# A minibinder along a strand edge of a Ycf48/Hcf136-like domain

The target was a photosynthesis system II assembly factor Ycf48/Hcf136-like domain-containing protein from an Ignavibacteria bacterium, possibly a single domain of it.

Target sequence: MNLLIRKYLPSKTNLIVPLIIFFSLFKNSESFSQWYVQYYSPNHFTVDVRFINKKIGWACGSSAILKTTNGGNNWFQQNNPTSGYLTQIHPVNDSVVYICGWYVILKTTDGGNNWNIVRVGQDQAPQLDGLWFINEETGWFCGDRVVMRTTNGGNTFIDSTRLSNSTYDIHFKNDSTGVIAGY

Starting 68-residue minibinder: DIPRVEAVRAAREATSRVASALDRAPLSELSPELEAVLRSLRDAGLYLPMLRVIDADGRELARARSPD

Predicted structure:
């Protein structure tokens, strides 16, 4: 049983396992935070959710891709051309969005009306667990012993073999400095 | 399954915290910030072995390891 709960948080926030309903008690009712069920499907397991503003956001998990245009009041499934396990989603804006997963990278340039598979050289992508884009063209992917960079929207990649361990998340402050977490 | 989910959750929390600190701290002060993040996660019951600050090419600028 999979539920997606989201208050409008425009930061990198992850929902990895079953739904957590937060119910907070405050001394002052004006400080009360509200969380509510936004999506329920017995067939999906959400692992990441991201909003670009209060209205537009995406979620991914298992092989599902979901979009909202009304702040999470409704979520609509988009067609995923693969059966791969999706791990993170990074919307750059309302048109350009990237997804990574195990042996898969997906990209849209039309707000998810079409999702296209991004190849790494001549092959499928490696096992990826995280991504971060600073604009439509420049971003990084991390995963099992790999960090990769693109500066041209996924047309080519620079693969780093300096990592000897698995990495689960990556975040770049700008085009020169980032943080990676893992083993 | 659960150990991986916890590790991914810890990793995502850590990168978010460090990214915020990078806006405020010079690079020479990064190792104490990384150690503080790892300690805070451990106190919250989340284990994350390693954090690294890297440049665009993936070269390490700072690192911290979780103690024991």
């Amino acid at each position: 049983m999979n539920l997606l709960i989201r208050k409008y948080l425009p930061s990198k926030t992850n929902l990895i396992v079953p739904l957590i309903i937060f119910f907070s008690l405050f001394k002052n009712s004006e400080s009360f935070s509200q969380w509510y069920v936004q999506y329920y499907s017995p067939n999906h397991f959400t692992v990441d959710v991201r909003f670009i503003n209060k209205k537009i956001g995406w979620a991914c998990g298992s092989s599902a891709i979901l979009k909202t245009t009304n702040g999470g009041n409704n979520w609509f499934q988009q067609n995923n051309p693969t059966s791969g396990y999706l791990t993170q989603i990074h919307p750059v804006n309302d048109s350009v969005v990237y997804i990574c997963g195990w042996y898969v990278i997906l990209k849209t340039t039309d707000g998810g009306n079409n999702w296209n598979i991004v190849r790494v050289g001549q092959d499928q992508a490696p096992q990826l667990d995280g991504l971060w884009f600073i604009n439509e063209e420049t971003g990084w992917f991390c995963g099992d012993r790999v960090v990769m960079r693109t500066t041209n929207g996924g047309n080519t990649f620079i693969d780093s073999t300096r990592l000897s361990n698995s990495t689960y998340d990556i975040h770049f402050k700008n085009d020169s400095t980032g943080v990676i977490a893992g083993y | 399954d659960i150990p991986r989910v916890e590790a991914v959750r810890a990793a995502r929390e850590a990168t978010s915290r460090v990214a915020s600190a990078l806006d405020r701290a010079p690079l020479s002060e990064l190792s104490p910030e990384l150690e503080a993040v790892l300690r805070s996660l451990r106190d919250a019951g989340l284990y994350l072995p390693m954090l690294r600050v890297i440049d665009a090419d993936g070269r390490e600028l700072a690192r911290a390891r979780s103690p024991d």

Every structure and effect described here came from prediction, and no binding was measured.

The binder's first helix lay across the target's strands. Binder A7, V8 and A11 gathered around target Y168, and T15 hydrogen-bonded to target D169. Binder R4 rested on target W102 and formed a salt bridge with D129, while R12 reached target D48 and the backbone of V47 and T87. Alongside, binder M50, R52 and I54 paired through their backbone with target G182, I180 and G178. This design was the first reference, the running best against which mutations were compared.

## R4W/M50E/I54F

Computed binding fell sharply with R4W/M50E/I54F. The model could not place this binder with confidence, leaving its contacts unknown. The mutations removed the charge facing target D129 and changed residues at both ends of the paired strand, but their effects could not be separated.

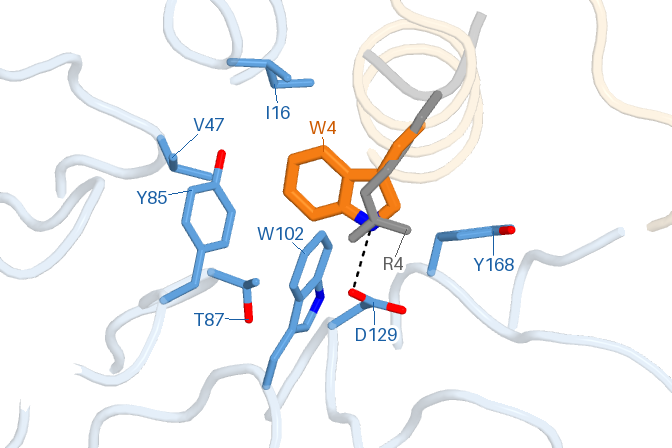
R4W near target W102, D129 and Y168, with the old side chain gray, the new one orange and target residues blue. Here and below, any dashes link polar atoms that lie close in one sampled model; the text follows the consensus of the predictions, so the two can differ.

## V5S/A11K/R52V

V5S/A11K/R52V was expected to reduce affinity greatly. The binder shifted, and its K11 lost alanine's contacts with target Y168 and A181. Binder R4 also left target W102 and D129, although V52 still paired with I180. Lysine may have been too long for the space beneath the helix.

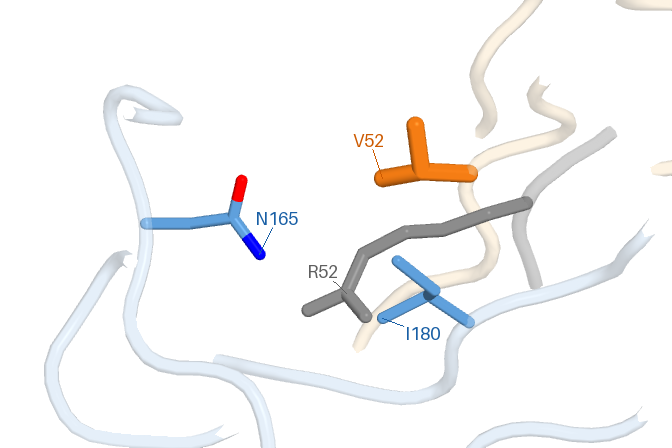
R52V near target N165 and I180, with the old binder laid onto the new pose.

## P49G

P49G was expected to enhance affinity and became the reference. At the start of the binder's strand, proline had leaned on target Y183; glycine instead formed a backbone hydrogen bond with G182. Proline lacks an amide hydrogen and restricts the backbone, so replacing it plausibly let the pairing extend.

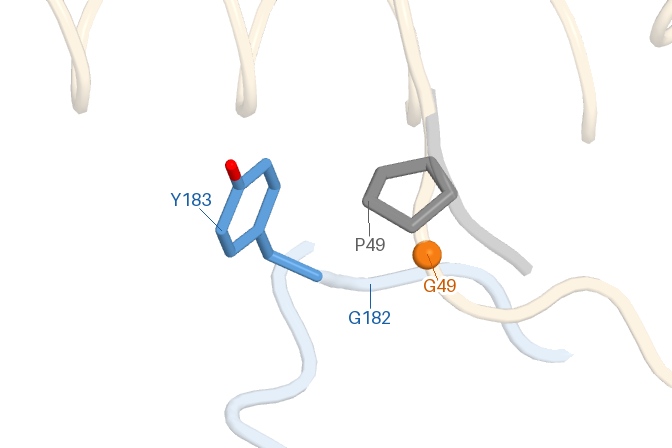
P49G beside target G182 and Y183.

## T15H/A19D/D55S

With T15H/A19D/D55S, computed binding dropped steeply. Binder H15 touched target H171 but gave up threonine's hydrogen bond to D169 and its contact with V179. Binder D19 bonded to target H171, and S55 remained peripheral. Losing a compact hydroxyl side chain in mid-helix was one possible cause.

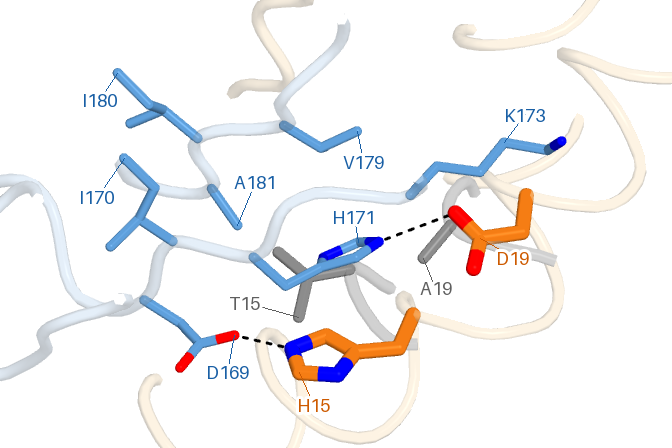
T15H and A19D near target D169, H171, K173 and V179.

## I54L/D55Y/G58E

I54L/D55Y/G58E was expected to hurt badly. No reliable placement emerged. Binder I54 had fitted against target F172, G178 and I180, whereas positions 55 and 58 had only grazed the target. Leucine favors strands less than isoleucine does, but its share of the loss was unknown.

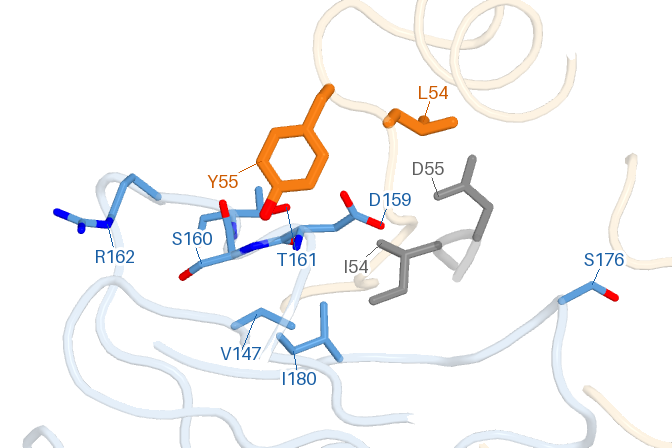
I54L and D55Y near target S176 and I180, with the variant laid onto the earlier design's pose.

## A19Q/M50H/D55Q

A large fall in computed binding followed A19Q/M50H/D55Q. Binder H50 stayed paired with target G182 but lost methionine's packing against N165, I180 and A181. Binder Q19 added hydrogen bonds to the target backbone, and Q55 made only glancing contact. The salt bridges to target D48 and R149 also disappeared, so the losses reached well beyond the mutated sites.

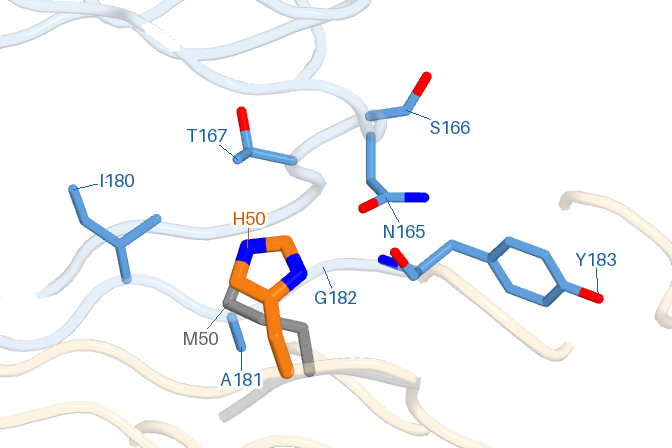
M50H among target N165, I180, G182 and Y183.

## S16P/Y47R/L48V

Computed binding went up with S16P/Y47R/L48V, which was carried forward as the reference. Binder P16 settled against target H171, where serine had made no lasting contact. In the binder's loop, R47 only brushed target Y183, and V48 sat more loosely on A181 and G182 than leucine had. Binder R12 traded its salt bridge with target D48 for a bond to the D129 backbone, suggesting a small reseating of the helix.

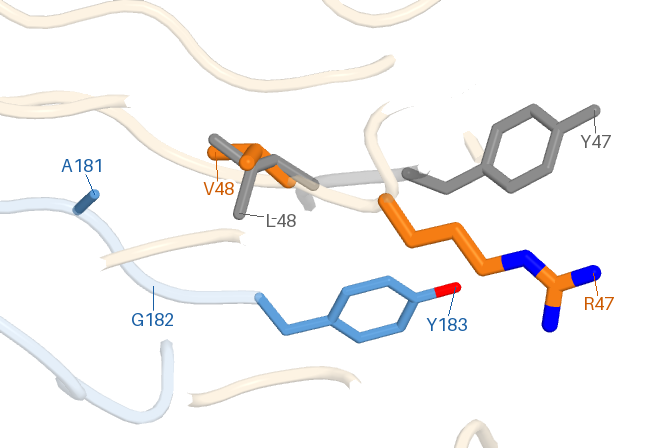
L48V and Y47R near target A181, G182 and Y183.

## A19R/A56W/R65K

A19R/A56W/R65K was expected to weaken affinity substantially. Binder W56 spread from alanine's site at target S176 onto W140, R149 and their neighbors, and R19 bonded to target H171. However, binder K65 lost arginine's hydrogen bond to target N165, and P16 and I54 lost packing. The bulkier residues may have gained their contacts at their neighbors' expense.

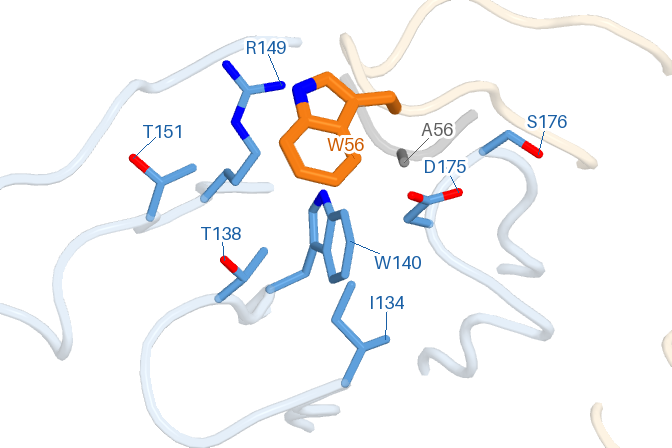
A56W among target W140, R149, D175 and S176.

## R4N/P16W/A56N

R4N/P16W/A56N sent computed binding far down. Binder N4 reached neither target W102 nor D129, and W16 left target H171. Binder N56 added hydrogen bonds with target R149 and D175, which apparently could not offset the helix's lost contacts.

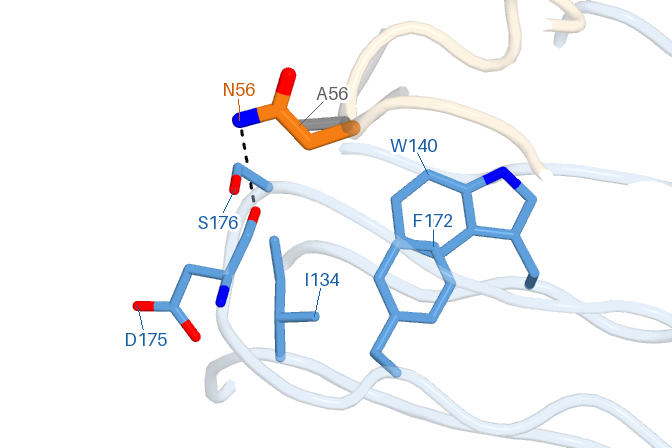
A56N near target W140, D175 and S176.

## R12H/A56M/G58E

Affinity was expected to suffer heavily from R12H/A56M/G58E. Binder H12 still lay against target Q88 and D169 but lost arginine's bonds to the V47 and T87 backbone, probably for lack of reach. Binder M56 added contact with target D175, and E58 engaged target W140 while I54 lost it.

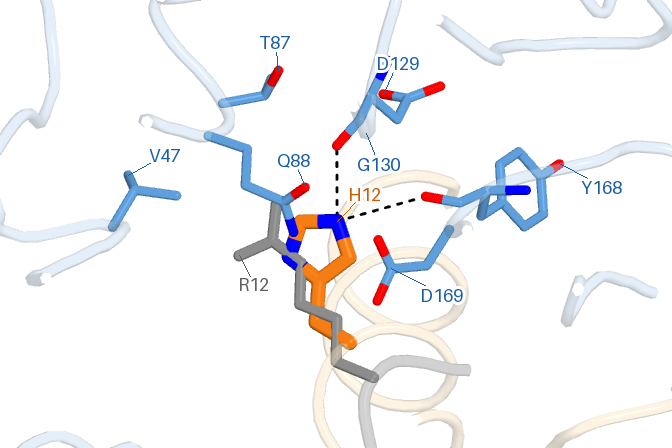
R12H among target V47, T87, D129 and D169.

## R4M/A19S/V48A

Computed binding went down with R4M/A19S/V48A. Binder M4 still covered target W102 but, being neutral, could not form the salt bridge with D129. Binder S19 exchanged contact with target K173 for a hydrogen bond to H171, and A48 scarcely reached the target. The missing charge may have contributed.

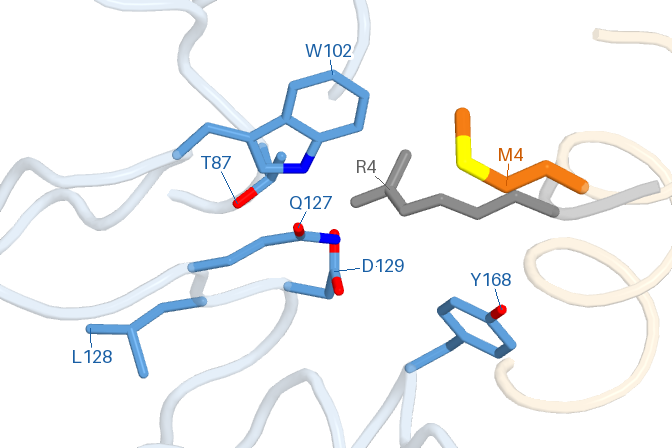
R4M beside target W102, D129 and Y168.

## L27R

L27R left computed binding essentially unchanged, and the reference stood. Neither side chain at this binder loop position made steady contact with the target, which probably explains the indifference.

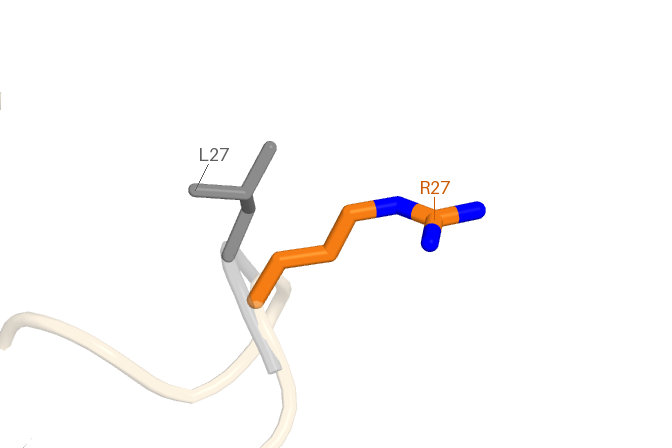
L27R, with no target residue close enough to be drawn.

## A56F

On its own, A56F was expected to hurt severely. Binder F56 kept the backbone bond to target S176 but packed against I134 and D175 instead of S176. These contacts did not explain so large a loss. Still, tryptophan, asparagine and methionine here had also appeared in much poorer designs, suggesting that this loop needed a small residue.

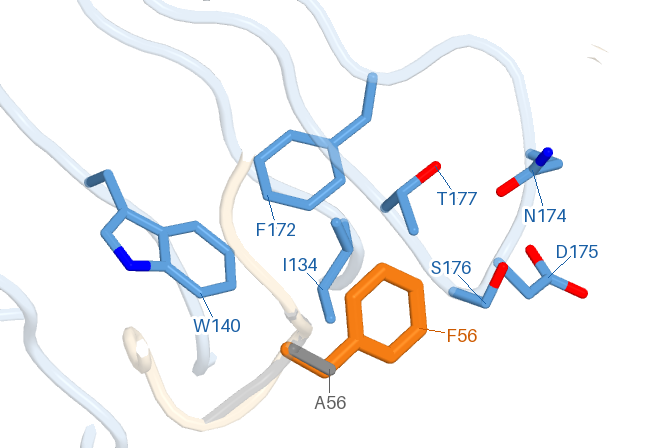
A56F near target I134, D175 and S176.

## I2S/A25I/R52L

I2S/A25I/R52L was expected to help and became the reference. Binder L52 kept the backbone pairing with target I180 and packed against that residue, whereas arginine had been resting on L163. Binder S2 gave up contact with target Y183, which R47 now packed against, and I25 stayed clear of the target. Leucine plausibly suited the hydrophobic strand face, although it was never tested alone.

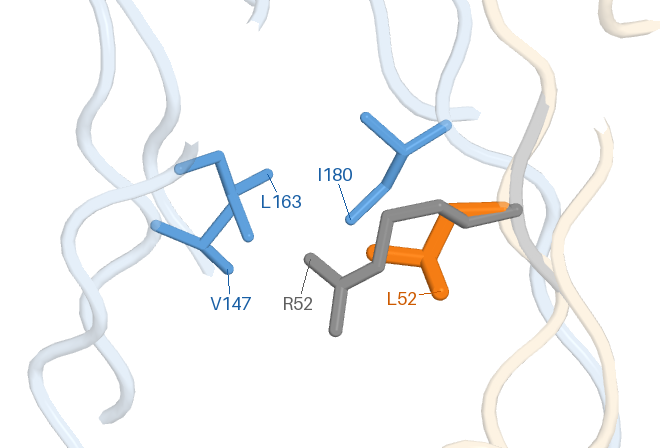
R52L near target V147, L163 and I180.

## L51Y

Computed binding plunged with L51Y. Binder L51 had packed against target A181; tyrosine lost that contact and merely grazed target I21. The binder shifted, separating its R4, A11 and T15 from target W102, A181 and D169. The ring was probably too large for leucine's place.

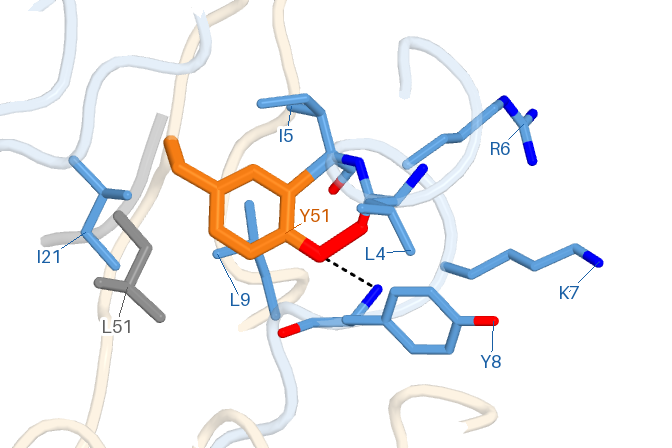
L51Y near target I21, with the old binder laid onto the new pose.

## P16V

P16V was expected to reduce affinity. Binder V16 touched target H171 as proline had, but T15 lost its contact there, while A19 and L22 gained packing. The contacts offered no clear explanation; proline may have shaped the helix in a way valine could not.

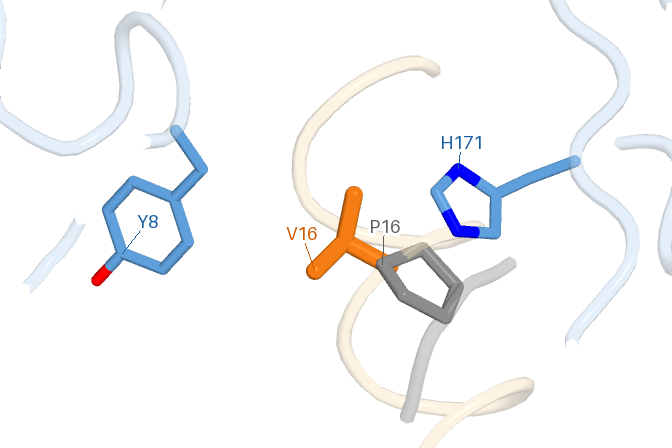
P16V near target Y8 and H171.

## The resulting design

The best design combined P49G, S16P/Y47R/L48V and I2S/A25I/R52L. Its interface was predicted with confidence, and its computed binding was far stronger than that of the starting design.

Final sequence: DSPRVEAVRAAREATPRVASALDRIPLSELSPELEAVLRSLRDAGLRVGMLLVIDADGRELARARSPD

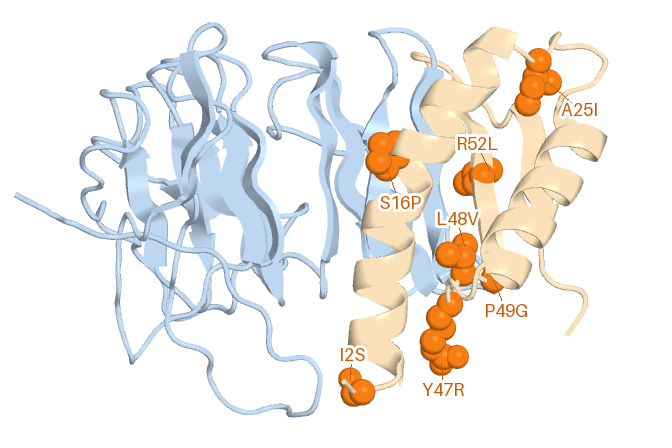
The final complex, with the target pale blue, the binder pale orange and side chains that differ from the start as orange spheres.

## What this target wants

The predictions favored a binder strand paired with target G178, I180 and G182. Glycine at binder position 49 extended that pairing, and the best design lined the strand with hydrophobic M50, L51, L52 and I54, followed by a small A56 against target S176.

On the helix, they favored compact residues at binder positions 7, 8 and 11 around target Y168, threonine at 15 for D169, and proline at 16 against H171. Arginines at 4 and 12 supplied the charge for target D129 and the reach to the V47 and T87 backbone. Support for most of these choices came only from combined mutations or persistent contacts.

The clearest things to avoid, by prediction, were tyrosine at binder position 51, phenylalanine at 56 and, less strongly, valine at 16. Larger or polar replacements for A19 and A56 often added contacts, yet none of those designs improved computed binding.